User: The target is Fumarase D from Enterobacterales: MRMSEIETNQDIYHDACFVAGMCCMKLASEGGEINRERLAIELMRLLGTLIEKREECPPSLLFAIEQLRGEPDDEVGGESY
The starting design is an antibody Fv: VH: QVQLQQSRAELARPGASVKMSCKASGYTFTLYPIQWVKQRPGQALEWIGYINPANGKTKNNQKFKDKATLTADKSSSTAYMQLSSLTSDDSAVYYCARYSSHNDYWGQGTTLTVSS VL: DIVLTQSPAILSVTPGDSVSLSCRASQSIEFFVHWYQQRSHESPRLLITYLILRASGIPSRFSGNGSGTDFTLNINSVETEDFGMYFCQQTLSPPYTFGGGTKLEIK

Modelled complex:
């Protein structure tokens, strides 16, 4: 049995990367600028759609939104990207 | 099973500093920020800030900018909050919580009593 | 800072009653609203996230609704274990403020 395959299927980070990548590819197909702000907006729009339709929301979508919509960087003196 | 275990109750004098801990288990510590929340007796919850253990970055409520310092230790999966220049207004229960766009798992709380 | 105003401050009910708890934001928070329960001498517990999403293990008698600035937590057929404090929180923008709370108590 391959333990790494089991660990990969339980990794919320990998699932979040997948949904973020799908949104990134959508933005690319639209021909506009791709950046963190645009990607976060697309992910939040997807969430809003799921809420309006009262559909199930994968935890990985919520995780991706939080990774992208803002970074904690207000600690005094810190530089961050 | 996700668990956040907070340090024991603290008794401190005005002007002192305390450092409380929040040890995480049951998940990958670096994937989720840890938030800190204050609750005075019979009062509402007050957001202090959060720390991202992956990179050490913090976001603090400006009200607590000079009061609370948030740190994290990846090797022990432990988040810390230091409160400085204590006054009686700092007497409260302090909670840590795992953040995944909301606070889905909470520690049991650490009670701080500041008295002369 | 976004202010969340919860009402009523105290709600006295008999088990079996259905209730609605209000949370009103000083500006739009879209769907970035979350609800917590805190029983006496316990840590808060997540009930509802992102307006309508019930957290794991939360009974279906709890539901959320609302939009923009006006939000409601519904509890259908209150049970004895439901008495305690209820808080709303917004996470649209820091500081991620909480409402003042509603105490649900037995009549």
């Amino acid at each position: 049995m391959r333990m790494s395959e089991i660990e990969t299927n339980q990794d919320i980070y990998h699932d979040a990367c997948f949904v973020a990548g799908m949104c990134c590819m959508k933005l690319a197909s639209e021909g506009g600028e791709i950046n963190r702000e645009r990607l976060a907006i697309e992910l939040m729009r997807l969430l809003g759609t799921l809420i309006e339709k009262r559909e199930e929301c994968p935890p990985s979508l919520l995780f991706a939104i939080e990774q992208l919509r803002g970074e904690p960087d207000d600690e005094v003196g810190g530089e961050s990207y | 099973q996700v668990q956040l275990q907070q340090s024991r109750a603290e008794l401190a004098r005005p002007g002192a500093s305390v450092k409380m801990s929040c040890k995480a288990s049951g998940y990958t510590f670096t994937l989720y920020p840890i938030q800190w929340v204050k609750q005075r007796p019979g009062q509402a919850l007050e957001w202090i800030g959060y720390i991202n253990p992956a990179n050490g970055k913090t976001k603090n409520n400006q009200k607590f900018k000079d009061k609370a310092t948030l740190t994290a230790d990846k090797s022990s999966s432990t988040a810390y909050m230091q409160l400085s220049s204590l006054t009686s207004d700092d007497s409260a229960v302090y909670y840590c919580a795992r953040y995944s766009s909301h606070n889905d798992y909470w520690g049991q709380g650490t009670t701080l009593t500041v008295s002369s | 800072d976004i202010v969340l105003t919860q009402s009523p401050a105290i709600l006295s009910v008999t088990p079996g009653d259905s209730v609605s708890l209000s949370c009103r934001a000083s500006q739009s928070i879209e769907f970035f609203v979350h609800w917590y329960q805190q029983r006496s001498h316990e840590s808060p517990r997540l009930l509802i996230t992102y307006l309508i999403l019930r957290a794991s293990g939360i009974p279906s008698r709890f539901s959320g609704n609302g939009s923009g600035t006006d939000f409601t937590l519904n509890i259908n057929s209150v049970e004895t274990e439901d008495f305690g404090m209820y808080f709303c929180q917004q996470t649209l923008s820091p500081p991620y403020t909480f409402g003042g709370g509603t105490k649900l108590e037995i009549k």
How does it sit?

Advisor: Light Phe31, Phe32 and Tyr50 cover a hydrophobic helical patch formed by target Met44, Leu47, Ile51 and Leu62. Heavy Leu31 and Tyr32 rest against target Phe63. Heavy Tyr99 and light Tyr50 hydrogen-bond to target Glu66, while the backbones of light Thr91 and Leu92 hold target Arg69.

Every structure and outcome here comes from computed models and their comparison, not from measurement. Numbering is sequential along each chain; binder residues are marked heavy or light, and the rest are the target's.

User: Does light Phe32Thr make it a weaker binder?

Advisor: Not weaker, just about equivalent in the prediction. The ring lies against Met44 and Arg69, which threonine only grazes, while heavy His102 gains contact with Pro59. The ring seems dispensable, but the starting sequence remains the working design.

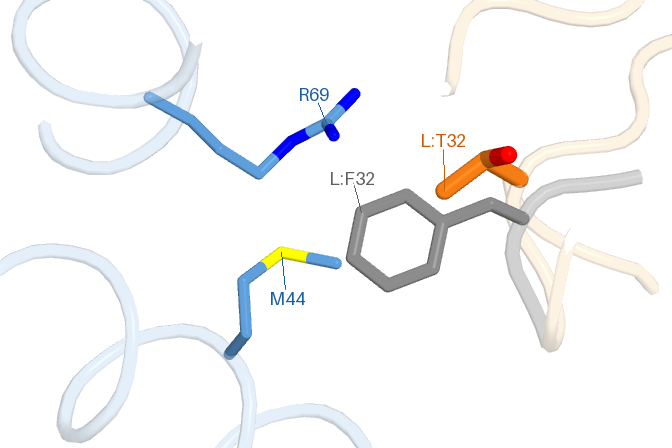
Light Phe32Thr beside Met44 and Arg69, with the old side chain gray, the new one orange and target residues blue. In every panel, a dashed line is a polar contact in that particular model; only those that persist from model to model count as bonds in the text.

User: Characterise the binding outcome of heavy Asn52Arg.

Advisor: Greatly improved predicted binding. Asparagine has no stable contact, whereas arginine hydrogen-bonds to the Glu66 backbone. Heavy Ser101 gains a backbone bond to Glu66 as heavy Tyr99 lets go of it, and heavy His102 meets Ile12 and Pro59. Arginine's reach apparently outweighs the cost of approaching positively charged Arg36. This becomes the working design.

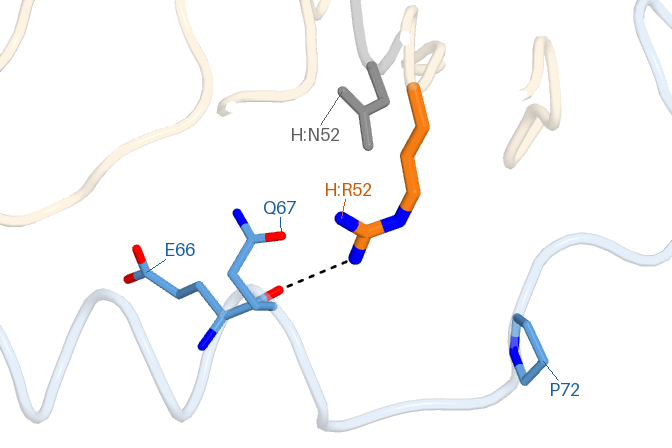
Heavy Asn52Arg with Glu66, Gln67 and Pro72.

User: Weaker or stronger with heavy Arg52Gln, Thr58Gly and Ser101Asp?

Advisor: Weaker, as modelled. The pose shifts, glutamine loses arginine's bond to Glu66, and heavy 58 switches its backbone bond from Glu75 to Asp74. Aspartate trades serine's Glu66 bonds for contact with Leu62 and the Phe63 backbone. An acid near Glu66 may be unwelcome, but this round cannot separate the causes.

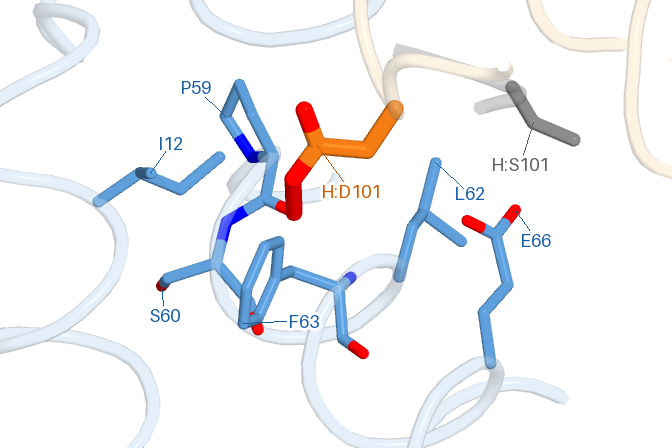
Heavy Ser101Asp with Pro59, Leu62, Phe63 and Glu66.

User: Do heavy Arg52Asn, heavy Ser101Ala and light Tyr96Phe weaken binding?

Advisor: Yes, a weaker binder is predicted. Both heavy positions lose their hydrogen bonds to Glu66, with alanine leaning on Leu62 instead, and light 96 loses a faint touch on Arg69. Heavy Tyr99 regains its Glu66 bond, seemingly without making up the difference.

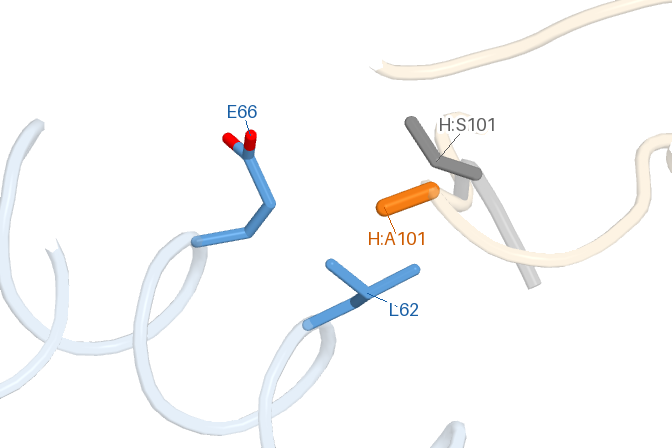
Heavy Ser101Ala with Leu62 and Glu66.

User: Characterise the outcome of heavy Tyr27Phe, heavy His102Arg and light Arg54Asn.

Advisor: Impaired binding, by computation. Heavy 102 keeps Pro59 but loses Ile12, light 54 releases Met1 and Arg2, and heavy 27 no longer brushes Asn9. Any of these losses could contribute.

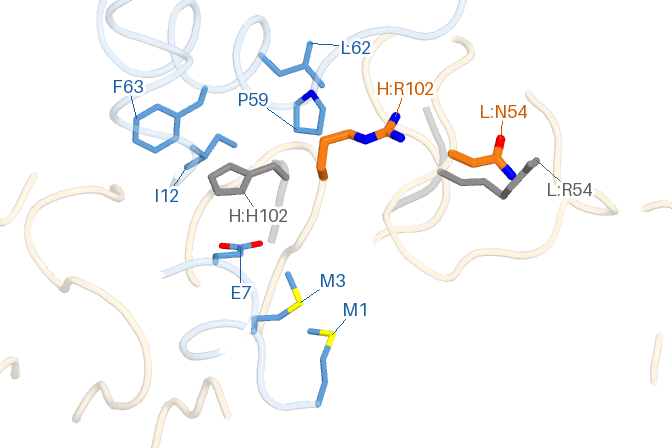
Heavy His102Arg and light Arg54Asn with Met1, Ile12 and Pro59.

User: Weaker or stronger with heavy Tyr99Ala alone?

Advisor: Weaker in the model. In the working design this tyrosine only skims Glu66, and alanine makes no lasting contact, so the contacts explain little. The ring may help shape its loop.

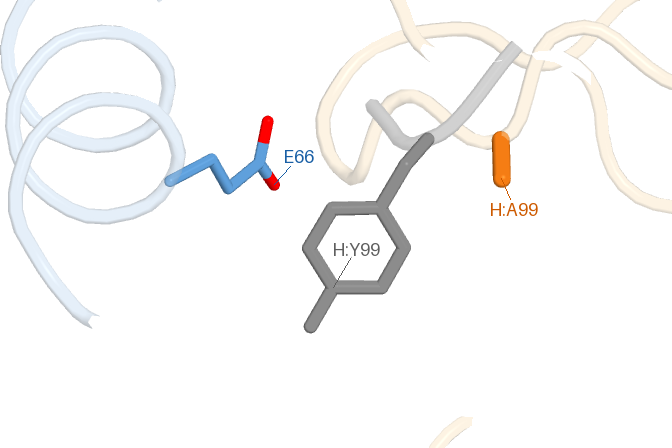
Heavy Tyr99Ala with Glu66.

User: Is binding weaker with heavy Pro33Gly, heavy Arg52Asn and light Leu53Lys?

Advisor: Yes, it is predicted to be far weaker. The pose moves and arginine's Glu66 bond disappears. Light Leu53 nestles among Met1, Met3, Cys57 and Leu62, but lysine keeps only Cys57, plausibly because a charge suits this greasy patch poorly. Heavy 33 has no persistent contact either way, though glycine could loosen its loop. The blame cannot be apportioned.

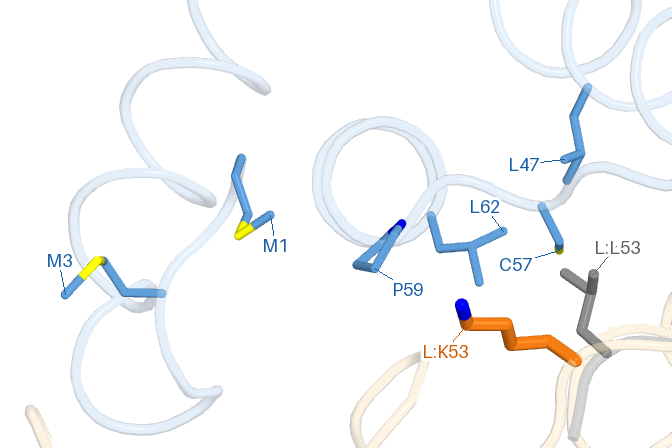
Light Leu53Lys with Met1, Met3, Cys57 and Leu62.

User: What is the binding outcome of light Leu53Gly?

Advisor: Impaired binding is expected. Glycine gives up all of leucine's packing, and heavy Leu31 also comes off Phe63. As a lone substitution, it suggests that hydrophobic bulk at light 53 helps seat the antibody.

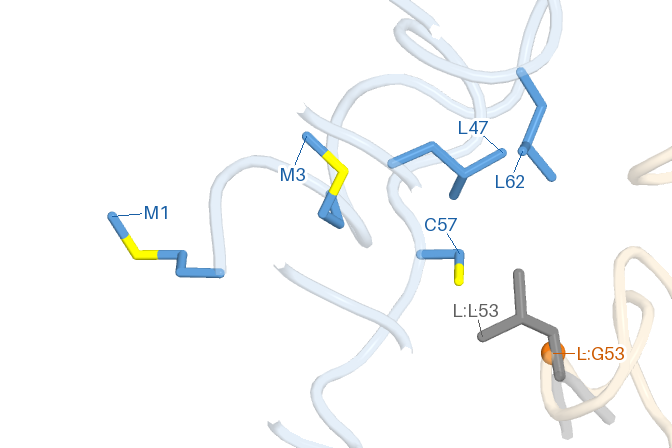
Light Leu53Gly with Met1, Met3, Cys57 and Leu62.

User: Weaker or stronger with heavy Tyr32Asn, Lys57Tyr and Ser101Arg?

Advisor: Weaker, the prediction says. Asparagine scarcely reaches Phe63, where the ring used to lie. Arginine presses against Leu62 and Glu66 and keeps the backbone bond, but serine's side-chain bond to Glu66 goes, as does that of light Tyr50. New packing of heavy Tyr57 against Pro72 and Val76 apparently cannot compensate.

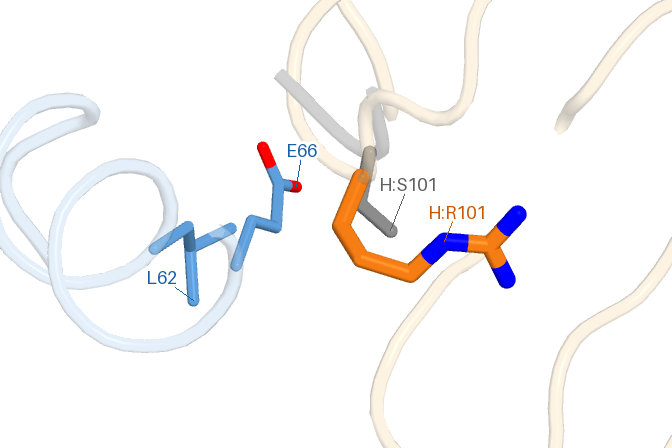
Heavy Ser101Arg with Leu62 and Glu66.

User: Does heavy Tyr99Arg give a weaker binder?

Advisor: Yes, weaker as computed. Tyrosine's slight contact with Glu66 vanishes, and arginine forms no salt bridge in its place. Heavy Ser101 loses a Glu66 bond and heavy His102 leaves Ile12, suggesting a disturbed loop. A nearby opposite charge does not guarantee pairing.

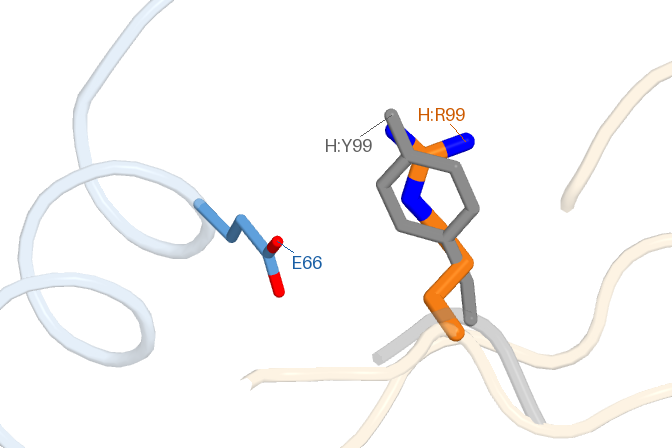
Heavy Tyr99Arg with Glu66.

User: Characterise binding with heavy Lys57Arg, heavy Ser101Gly and light Leu51Ala.

Advisor: Predicted binding is impaired. In a shifted pose, heavy 57 moves from brushing Glu75 and Val76 to lying against Asp73. Glycine forfeits serine's Glu66 bonds, and light 51 loses marginal contact with Ile51. The lost bonds are a plausible cause, though not isolated here.

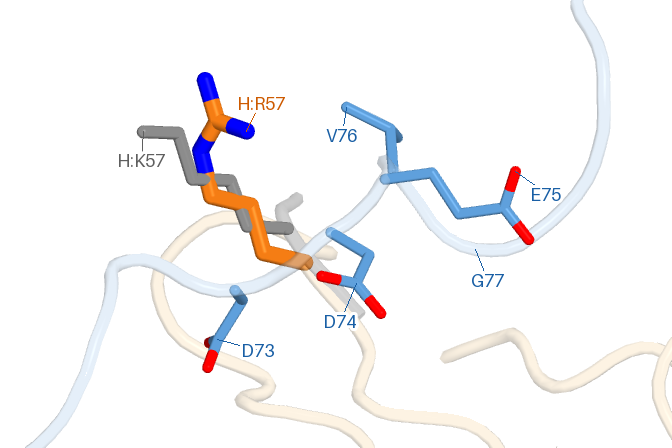
Heavy Lys57Arg with Asp73, Glu75 and Val76.

User: Weaker or stronger with heavy Ser101Gly by itself?

Advisor: Weaker, as modelled. Serine's bonds to Glu66 go and the pose changes, with heavy Arg52 losing its Glu66 bond and heavy His102 leaving Ile12 and Pro59. Serine probably both grips the target and steadies its neighbours.

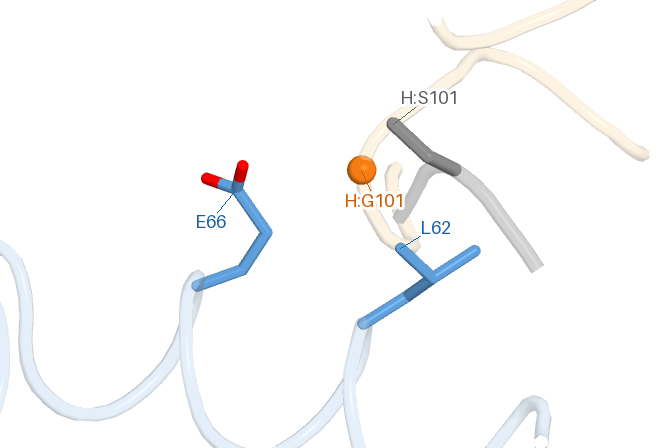
Heavy Ser101Gly with Leu62 and Glu66.

User: Would light Tyr50Arg, Ala55Ser and Leu92Ala weaken the binder?

Advisor: Yes, predicted binding is far weaker. Beforehand, light Tyr50 covers Leu47 and Leu62 and bonds to Glu66, light Ala55 grazes Met3, and the light Leu92 backbone holds Arg69. The variant cannot be placed reliably, so its contacts are unknown. Putting a charge on the hydrophobic patch is one possible explanation.

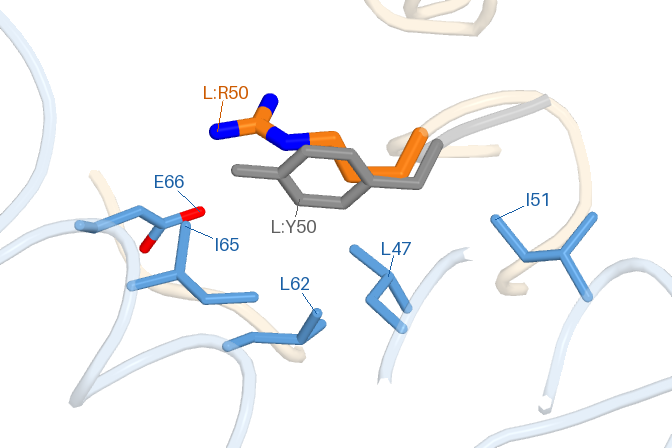
Light Tyr50Arg, laid onto the earlier design's pose, with Leu47, Leu62 and Glu66.

User: Describe the outcome of heavy Tyr32Gly, Tyr99Ala and Ser100Lys.

Advisor: Improved predicted binding over the working design, which until now carries only heavy Asn52Arg. The pose shifts, and heavy 32 exchanges Phe63 packing for a backbone bond to Gln67. Lysine hydrogen-bonds to Asn9, whereas serine merely skims Glu66; heavy 99 stays in faint contact with Glu66. Heavy Arg52 gains a bond to the Gln67 backbone, and the heavy Ser101 side chain turns from Glu66 to the Pro59 backbone.

Heavy Tyr99Ala is unfavourable alone, so its companions either offset that cost or change its effect. All three substitutions enter the working design.

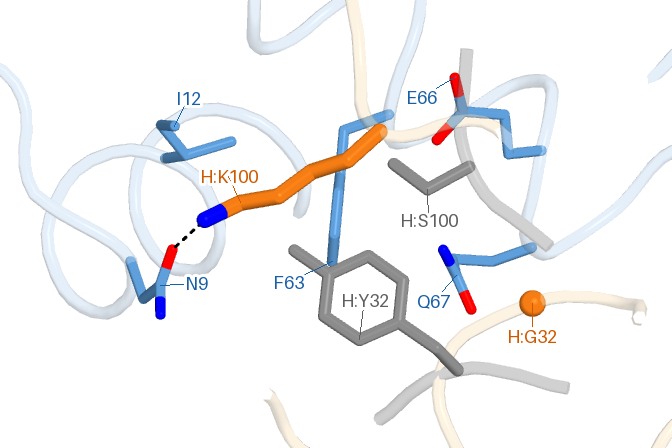
Heavy Tyr32Gly and Ser100Lys with Asn9, Phe63, Glu66 and Gln67.

User: Weaker or stronger with heavy Leu31Trp, light Phe32Leu and light Pro94Tyr?

Advisor: Stronger, by prediction. Where heavy Leu31 meets Phe63 and Gln67, tryptophan spans Asn9, Tyr13 and Phe63. Light Leu32 retains Met44 but not Arg69, and light Tyr94 adds glancing contacts with Gly70, Glu71 and Ser80. A broad ring plausibly suits the aromatic patch, though no substitution can be credited alone. All three are kept.

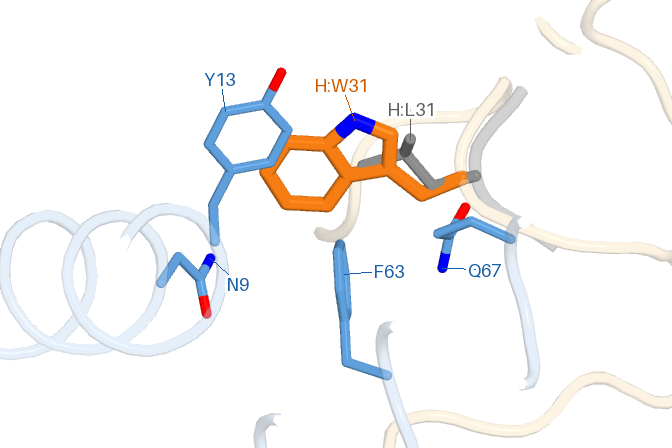
Heavy Leu31Trp with Asn9, Tyr13, Phe63 and Gln67.

User: Which design comes out best overall?

Advisor: This working design, predicted with a confident interface to bind far better than the start: VH: QVQLQQSRAELARPGASVKMSCKASGYTFTWGPIQWVKQRPGQALEWIGYIRPANGKTKNNQKFKDKATLTADKSSSTAYMQLSSLTSDDSAVYYCARAKSHNDYWGQGTTLTVSS VL: DIVLTQSPAILSVTPGDSVSLSCRASQSIEFLVHWYQQRSHESPRLLITYLILRASGIPSRFSGNGSGTDFTLNINSVETEDFGMYFCQQTLSYPYTFGGGTKLEIK

It carries heavy Leu31Trp, Tyr32Gly, Asn52Arg, Tyr99Ala and Ser100Lys, plus light Phe32Leu and Pro94Tyr.

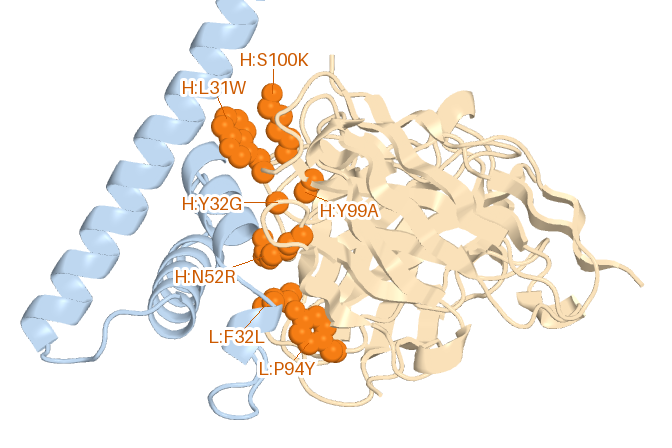
The whole final complex, with the target pale blue, the binder pale orange and side chains that differ from the start as orange spheres.

User: What does this target want from a binder?

Advisor: The predictions favor a long hydrogen-bond donor at heavy 52, where arginine reaches the backbones of Glu66, Gln67 and Arg69, and a small polar serine at heavy 101, bridging Pro59 and Glu66. They favor hydrophobic cover for Met44, Leu47, Ile51 and Leu62 from light Phe31, Tyr50 and Leu53, while light 32 need not be aromatic. Tryptophan at heavy 31, glycine at heavy 32 and lysine at heavy 100 are supported only within their combinations.

They disfavor glycine at heavy 101 or light 53, and alanine or arginine at heavy 99 as a lone substitution. Less certainly, because the evidence comes from combined substitutions, they argue against shortening heavy Arg52 or placing positive charges at light 50 and 53.